# Fitting an antibody to the acidic helices of a DUF4242 protein

How do you grip a surface where charged groups sit right beside greasy ones? The site on this bacterial DUF4242 domain-containing protein is largely helical and rich in aspartate and glutamate, with methionine, alanine and leucine in between. A binder has to cover the nonpolar patches without leaving those acids cut off from both water and polar partners.

Target sequence: MKNFMVTHTLKSDEAMDAPFQALETMSEADIRGAMKNEKASFQMQWNAGKADKVMFCWWKAESPEAIVETLGDMAQLFDNDIREMPNVYDFKD

Starting antibody Fv: VH: EVQLVQSGAEVKKPGSSVKVSCKASGYTNRFYATSWVRQAPGQGLEWMGEIFHLIDTTYYAQKFQGRVTITADESTSTAYMELSSLRSEDTAVYYCARRSVWGSALQYWGQGTLVTVSS VL: NFMLTQPHSVSESPGKTVTISCTRSSGSISTASLQWYQQRPGSAPTTVIYRGKNRASGVPDRFSGSIDSSSNSASLTISGLKTEDEADYYCQSKDYSRNVAVFGGGTKLTVL

Predicted complex (target, then binder):
């Protein structure tokens, strides 16, 4: 399993509400069940709110393709920039 | 609750086109895709394509690329599938089905439309 | 590009257990977009299992789904078979290289 940072940018104004509403209305258990499988595991997301139209997601996965497969059709609402992050510089307390 | 109602059975001649409608009723949001699946007599399910309504994007199975056109009219909550250059092997029941944008399962299915292609 | 292969038919007696296989021809199988549908004669399909293991609403707990990575296959298992389970069963996944759904050939379940 490798570390990836995924930057999701919403493709259009017409698409803007669904992903944020789903994330706000889904339980933590439902999100975890949909975003984890044998090839990929969602870890953490950062966003500044729906007006920004951008989300940053940390994934552990075998490949970028495994992340896209796990996102399913939600991936079609975004331009997805998937970058492998082999170098980690940890300053957390 | 969502219900999908399709247009009635059609008999077509080879070389012509057919356009099948699929009207959604009940509460629906914009965050869904409508897929078209056909089933020839005694055969399995065959996915033809889908329209992803929110971003007005269509995807087609390679077998049907160039012959199938999938469209939608949001004002009437109706999706359409048009298949051109019909042949006898296109005789099948044509289903529309719906999935949400965050799921992959086809949750709601229309009743099916029999299209018969014969001389 | 991949195919999903199912046995053409399976049969078993009421009260017994049956397993229907779904083998992926290339690329690794996963639960991410793996569904099972039931189709009774003259009816549209209905969802039984989604994301490989999750039962759809109203589906009895005697229906279960699983993945076997070593054989690159999924399985639908029906325990405590009832005559009402007699139907055609289809597995389905998505080919992400082409953004298309792929159905298995279907399996006719007969309950004798």
């Amino acid at each position: 399993m490798k570390n990836f940072m995924v930057t999701h940018t919403l493709k259009s104004d017409e698409a803007m509400d669904a992903p944020f509403q789903a994330l706000e209305t889904m339980s933590e258990a439902d999100i975890r069940g949909a975003m984890k499988n044998e090839k990929a595991s969602f870890q953490m997301q950062w966003n500044a709110g729906k007006a920004d139209k951008v989300m940053f997601c940390w994934w552990k996965a075998e490949s970028p393709e495994a992340i896209v497969e796990t996102l399913g059709d939600m991936a079609q609402l975004f331009d997805n920039d998937i970058r492998e992050m082999p170098n980690v510089y940890d300053f957390k307390d | 609750e969502v219900q999908l109602v399709q247009s009635g059975a059609e008999v077509k001649k080879p070389g012509s086109s057919v356009k099948v409608s699929c009207k959604a009723s009940g509460y629906t949001n914009r965050f869904y895709a409508t897929s078209w699946v056909r089933q020839a007599p005694g055969q399995g399910l065959e996915w033809m394509g889908e329209i992803f309504h929110l971003i007005d994007t269509t995807y087609y199975a390679q077998k049907f690329q160039g012959r199938v056109t999938i469209t939608a009219d949001e004002s009437t909550s109706t999706a359409y599938m048009e298949l051109s250059s019909l042949r006898s092997e296109d005789t099948a029941v044509y289903y529309c089905a719906r999935r949400s944008v965050w799921g992959s399962a086809l949750q709601y299915w229309g009743q099916g439309t029999l299209v018969t292609v014969s001389s | 590009n991949f195919m999903l292969t199912q046995p053409h038919s399976v049969s078993e007696s009421p009260g017994k257990t049956v397993t229907i296989s779904c083998t992926r021809s290339s690329g690794s199988i996963s639960t991410a977009s793996l569904q099972w549908y039931q189709q009774r004669p003259g009816s549209a399909p209905t969802t039984v299992i989604y994301r490989g293991k999750n039962r759809a609403s109203g589906v009895p707990d005697r229906f279960s789904g699983s993945i076997d990575s070593s054989s690159n296959s999924a399985s639908l298992t029906i325990s405590g078979l009832k005559t009402e389970d007699e139907a055609d069963y289809y597995c389905q996944s998505k080919d992400y290289s082409r953004n298309v759904a792929v159905f298995g050939g279907g399996t006719k379940l007969t309950v004798l």

All structures and outcomes here are computed rather than measured, with each effect judged by comparing predicted interfaces. Antibody residues are labelled VH or VL and numbered sequentially along each chain; unlabelled residues belong to the target. Each variant is built on the current lead, initially the starting design, and compared with it.

## 1. What does VH I55F do?

Prediction: The variant is more likely to bind, by the model, and becomes the current lead.

In CDR-H2, VH Ile55 only grazes the target's Gln76 and Leu77. Phenylalanine rests against Leu77 and reaches Lys11. Its larger ring probably covers nonpolar surface that isoleucine cannot, including the hydrocarbon stem of the lysine.

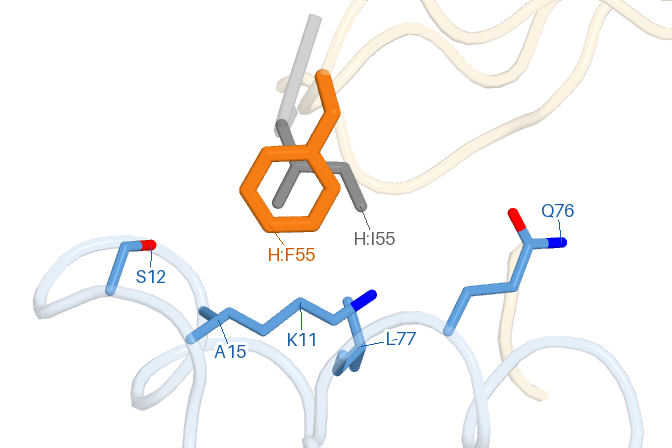
VH I55F near Lys11, Gln76 and Leu77, with the old side chain in gray, the new one in orange and target residues in blue. These views use one predicted model apiece and draw its polar contacts as dashes; the text counts only contacts that most of the models share.

## 2. How do VL S30A and R51D fare together?

Prediction: The pair is predicted to be very harmful and is dropped.

VL Ser30, in CDR-L1, hydrogen-bonds to Glu69. VL Arg51, in CDR-L2, forms a salt bridge with Asp30, hydrogen-bonds to its backbone and lies against Ala34. The variant cannot be placed reliably, so its contacts are unknown. Setting an acid opposite Asp30 and removing the serine hydroxyl could both contribute.

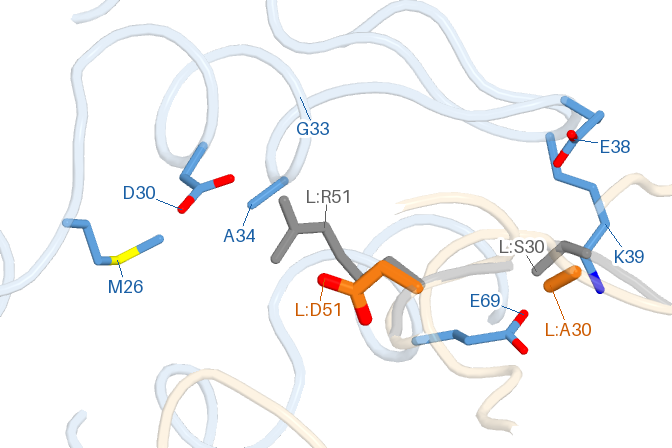
VL S30A and R51D laid onto the earlier design's pose, near Asp30, Ala34 and Glu69.

## 3. What happens with VH W102V?

Prediction: By the model, binding becomes less likely, so tryptophan stays.

From CDR-H3, VH Trp102 spreads across Gln21, Ala22, Met26 and Met74 and hydrogen-bonds to Thr25. Valine retains the alanine and both methionines but loses Gln21 and Thr25, while VH Phe55 picks up Ala15. Tryptophan seems to suit this spot by combining a broad nonpolar face with a hydrogen-bond donor.

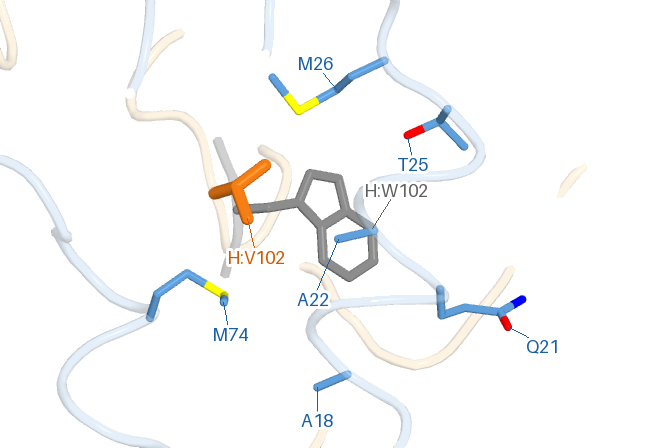
VH W102V among Gln21, Ala22, Thr25, Met26 and Met74.

## 4. What comes of VL R51S with N54Y?

Prediction: This variant is far less likely to bind, by the model, and the current lead stands.

Serine has neither the charge nor the reach with which VL Arg51 engages Asp30. Nearby, VL Asn54 only brushes that aspartate, and tyrosine adds considerable bulk. No dependable arrangement emerges for the complex, and either change could be responsible.

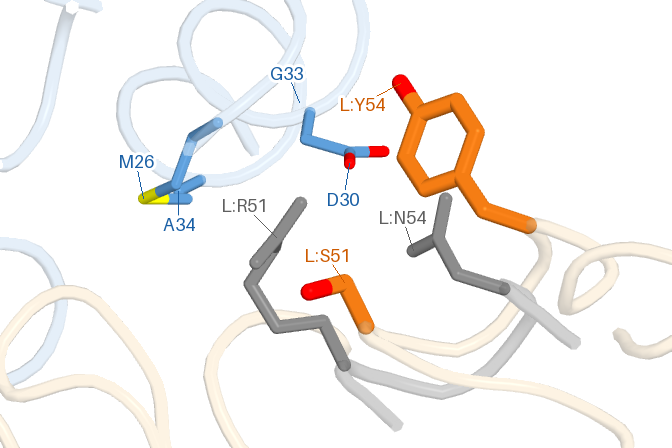
VL R51S and N54Y near Met26, Asp30, Gly33 and Ala34.

## 5. How does VH F31Y combine with VL R51I?

Prediction: The combination is predicted to be strongly harmful, and neither change is kept.

VH Phe31, in CDR-H1, lies along Glu14, Asp17, Ala18 and Gln21. Tyrosine adds a hydroxyl to that ring, while isoleucine at VL 51 cannot reproduce arginine's polar bonds to Asp30. The variant's placement is again uncertain. Arginine loss is a recurring suspect, though the hydroxyl cannot be cleared.

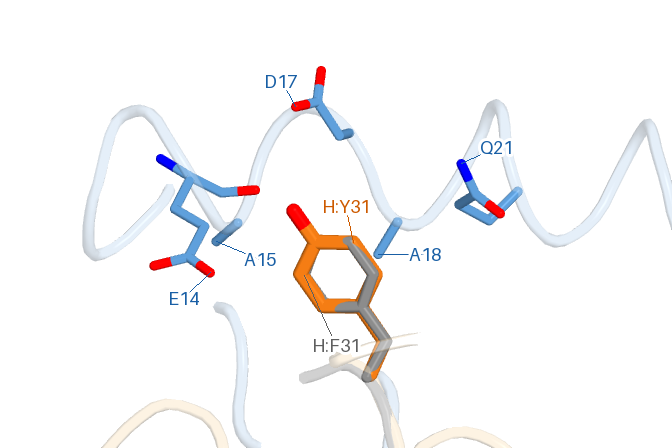
VH F31Y laid onto the earlier design's pose, beside Glu14, Asp17, Ala18 and Gln21.

## 6. What is the effect of VH L54H?

Prediction: Histidine makes the antibody less likely to bind, by the model, and leucine remains.

VH Leu54, in CDR-H2, sits against Glu14 and Ala15. Histidine keeps Glu14 but trades Ala15 for Leu77, and the backbone hydrogen bond between VH Val101 and Met74 disappears. A nonpolar side chain may seat this loop better than a polar ring does.

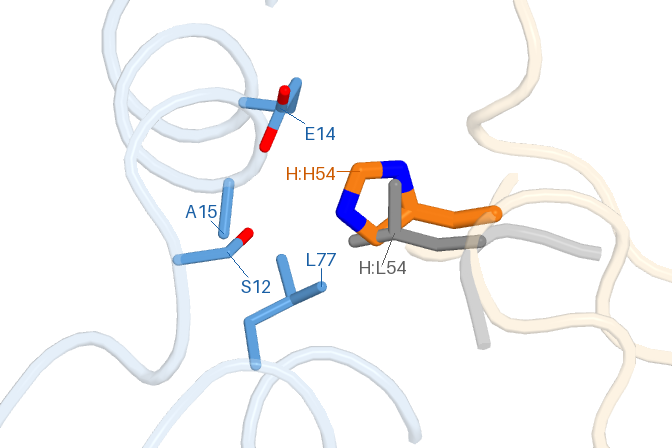
VH L54H near Ser12, Glu14, Ala15 and Leu77.

## 7. What do VH V101I and VL T31S do together?

Prediction: The pair is predicted to be helpful, and both changes enter the current lead.

In CDR-H3, VH Val101 touches Asp73 and shares a backbone hydrogen bond with Met74. Isoleucine lacks that bond here but nestles against Asp73, Met74 and Leu77. In CDR-L1, VL Ser31 preserves threonine's hydrogen bonds to Glu38, with less packing. VH Phe52 also gains contact with Asp73, and framework residue VL Ile67 with Glu38. Fuller nonpolar coverage is a plausible explanation, but neither change is tested alone.

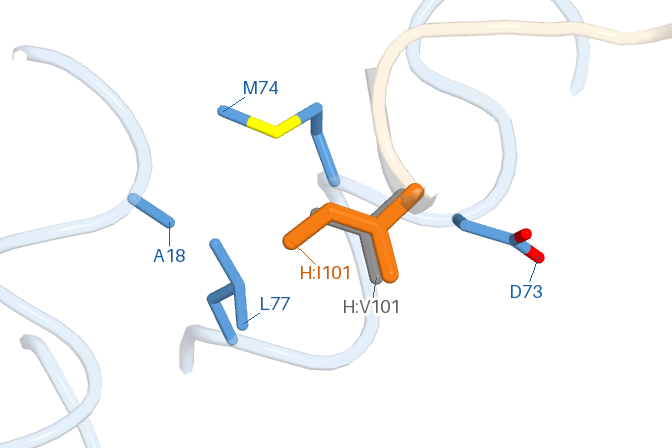
VH V101I beside Ala18, Asp73, Met74 and Leu77.

## 8. How does VH Y59L fare with VL R51V?

Prediction: Binding is much less likely, by the model, and the variant is set aside.

VH Tyr59, in CDR-H2, leans on Gln76 and hydrogen-bonds to it, whereas leucine finds no consistent partner. VL Val51 loses arginine's bond to the Asp30 backbone and only skims Ala34. VH Phe52 also slips off Leu77. Giving up polar contacts on both chains at once may explain the size of the drop.

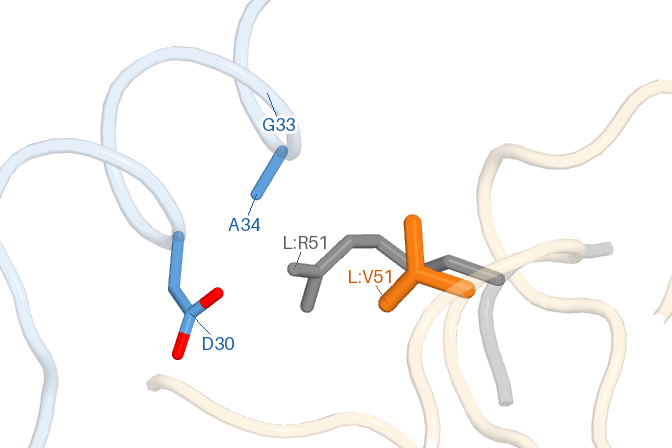
VL R51V near Asp30, Gly33 and Ala34.

## 9. What follows from VH F31W and VL S30T?

Prediction: Together they are predicted to be very harmful, leaving the current lead in place.

Both positions keep their partners: Asp17, Ala18 and Gln21 for VH Trp31, and Lys39 and Glu69 for VL Thr30. Elsewhere, VH Ile101 loses Asp73 and Leu77, and VH Trp102 exchanges its packing against Gln21 for a hydrogen bond. Added bulk may displace CDR-H3, although the local contacts do not explain so large a loss.

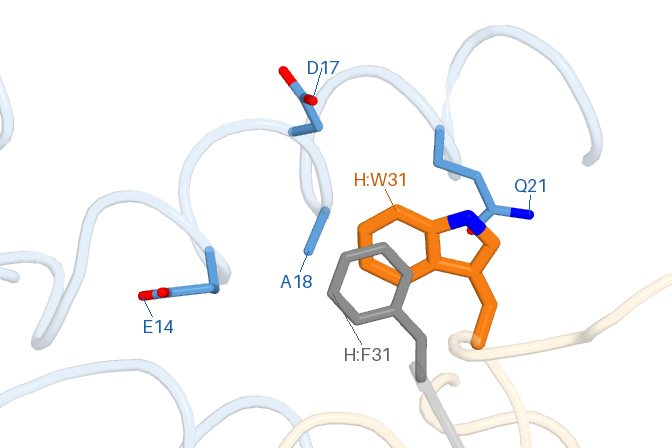
VH F31W beside Glu14, Asp17, Ala18 and Gln21.

## 10. What happens with VH R99K and VL S97I?

Prediction: By the model, this variant is more likely to bind, and both changes carry forward.

In CDR-H3, VH Lys99 maintains arginine's salt bridge to Asp73. In CDR-L3, VL Ser97 has no lasting contact, while isoleucine reaches Glu65 and Val68. That extra coverage could account for the gain, though the two changes cannot be separated.

The surroundings adjust too. VH Ile101 gains the backbone bond to Met74 and leaves Asp73, which VL Tyr96 now touches. VL Ser33 settles against Glu69 as VL Ser30 loses its hydrogen bond there.

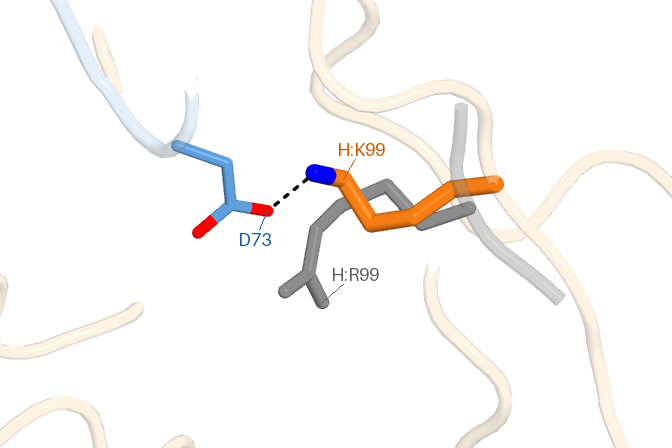
VH R99K beside the target's Asp73.

## 11. How do VH N29D and L54N play out?

Prediction: The changes are predicted to be harmful and are not retained.

In CDR-H1, VH Asp29 turns a marginal contact with Gln21 into packing and a hydrogen bond. VH Asn54, however, loses Ala15 and scarcely reaches Glu14. VH Arg30 switches its salt bridge from Glu14 to Asp17, VH Phe55 leaves Lys11, and VH Trp102 loses its bond to Thr25. As with histidine, the result is consistent with a preference for nonpolar leucine at VH 54.

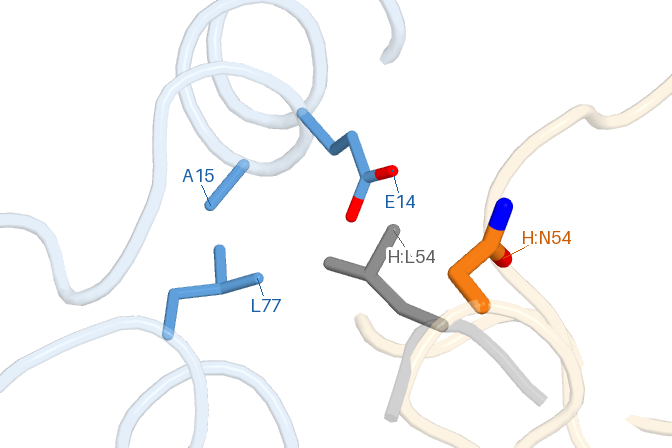
VH L54N near Glu14, Ala15 and Leu77.

## 12. What comes of VH F52L with VL S30T?

Prediction: The pair is predicted to be harmless but brings no clear gain, so the current lead stays.

In CDR-H2, VH Leu52 keeps phenylalanine's contact with Gln76 and gives up Asp73. VL Thr30 rests on Lys39, which serine now only grazes, while VL Ser33 loses its packing against Glu69. These small shifts may cancel. Threonine's tolerance here casts suspicion on VH F31W in variant 9, although the background differs.

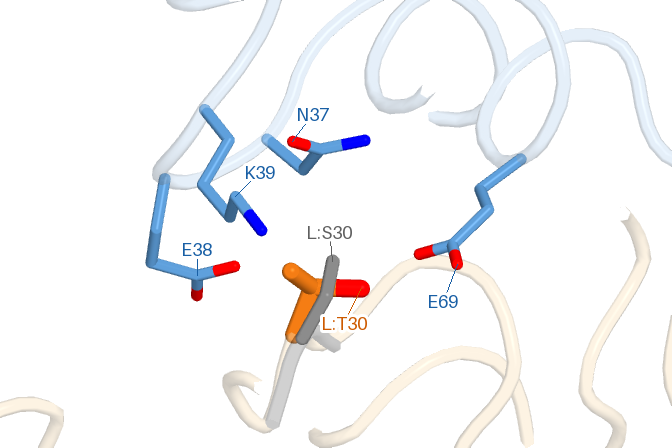
VL S30T near Asn37, Glu38, Lys39 and Glu69.

## 13. What do VH I101R and VL S28W do?

Prediction: They leave the antibody far less likely to bind, by the model, and both are discarded.

VH Arg101 abandons isoleucine's contacts with Met74 and Leu77, including the backbone bond, and lies against Met26. In CDR-L1, VL Trp28 touches Glu38 and Lys39 but lacks serine's backbone hydrogen bond to the latter. VH Phe31 moves from Asp17 and Gln21 to Asp73 and Leu77, suggesting that the whole antibody shifts to accommodate the larger side chains.

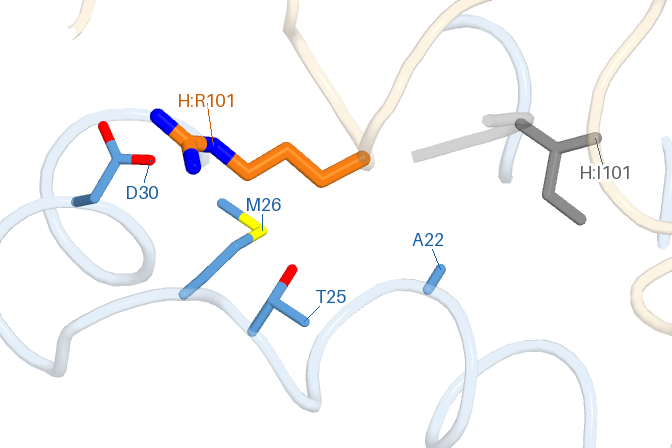
VH I101R near Ala22, Thr25, Met26 and Asp30, with the old binder laid onto the new pose.

## 14. What is the effect of VH Y59H?

Prediction: The variant is about as likely to bind, by the model, and the current lead keeps tyrosine.

Histidine makes only glancing contact with Gln76, losing tyrosine's packing and hydrogen bond. Those interactions therefore seem dispensable. This points toward VL R51V as the larger problem in variant 8, though leucine at VH 59 need not behave like histidine.

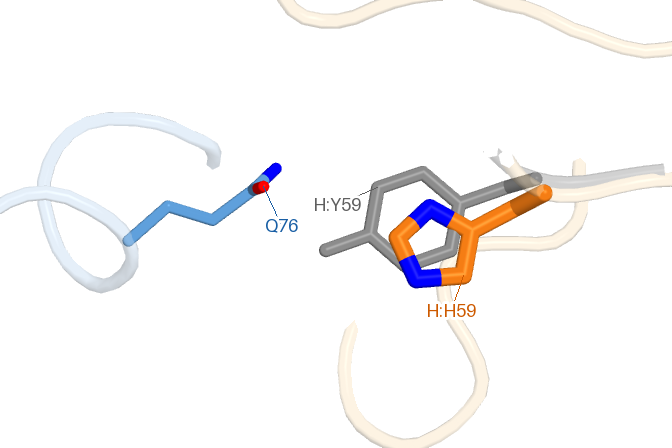
VH Y59H beside the target's Gln76.

## 15. How does VH R30Y combine with VL S30E?

Prediction: This combination is predicted to be severely harmful and is not adopted.

In CDR-H1, VH Arg30 forms a salt bridge with Glu14, whereas tyrosine makes no stable contact. VL Glu30 improves on serine's faint contacts, pairing with Lys39 and pressing against Glu69, but that also brings two acids together. VH Phe31, Phe55 and Ile101 gain contacts, yet VH Ile101 loses its packing with Met74, VH Trp102 its bond to Thr25, and VL Ser31 its backbone bond to Glu38. The new salt bridge apparently cannot offset the wider disruption.

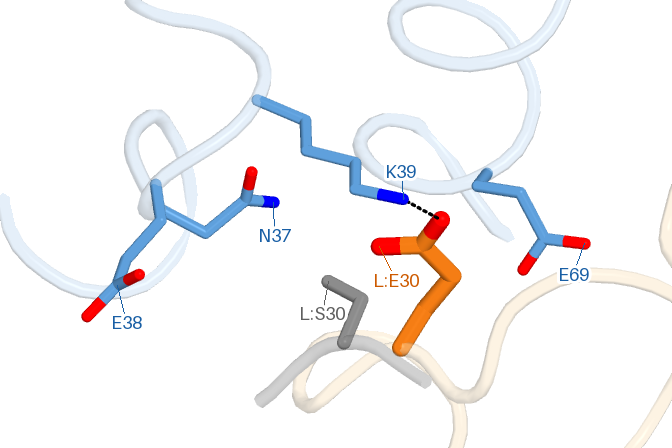
VL S30E among Asn37, Glu38, Lys39 and Glu69.

## What this target wants from a binder

The best design is variant 10, carrying VH I55F, R99K and V101I with VL T31S and S97I. By the model, it is far more likely to bind than the starting design, and its interface is predicted with confidence.

Final sequence: VH: EVQLVQSGAEVKKPGSSVKVSCKASGYTNRFYATSWVRQAPGQGLEWMGEIFHLFDTTYYAQKFQGRVTITADESTSTAYMELSSLRSEDTAVYYCARKSIWGSALQYWGQGTLVTVSS VL: NFMLTQPHSVSESPGKTVTISCTRSSGSISSASLQWYQQRPGSAPTTVIYRGKNRASGVPDRFSGSIDSSSNSASLTISGLKTEDEADYYCQSKDYIRNVAVFGGGTKLTVL

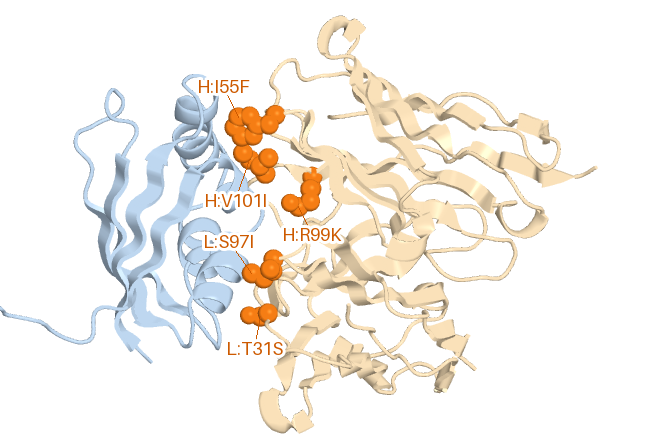
The final complex, with the target in pale blue, the binder in pale orange and side chains that differ from the start as orange spheres.

The predictions favor well-fitted hydrophobic side chains over the target's nonpolar patches. VH Trp102 spans Met26 and Met74 while bonding to Thr25, and VH Ile101 covers Met74 and Leu77. VH Leu54 and Phe55 meet the stretch from Lys11 to Ala15, VH Phe31 lies over Ala18, and VL Ile97 reaches Val68. Support is clearest at VH 54, 55 and 102, where single changes isolate the effect.

Around the acids, the favored design supplies positive charges and hydrogen bonds: VL Arg51 for Asp30, VH Arg30 for Glu14, VH Lys99 and VL Lys94 for Asp73, and VL Ser31 and Ser33 for Glu38 and Glu69. Every variant lacking VL Arg51 is predicted to be much worse, although each also carries a second change.

VH 52 and 59 appear to allow some variation. The predictions argue against shrinking VH Trp102 to valine or making VH 54 polar. More tentatively, since the evidence comes from paired changes, they disfavor removing the arginines at VL 51 and VH 30, enlarging VH 31 or VL 28, and putting arginine at VH 101 or glutamate at VL 30.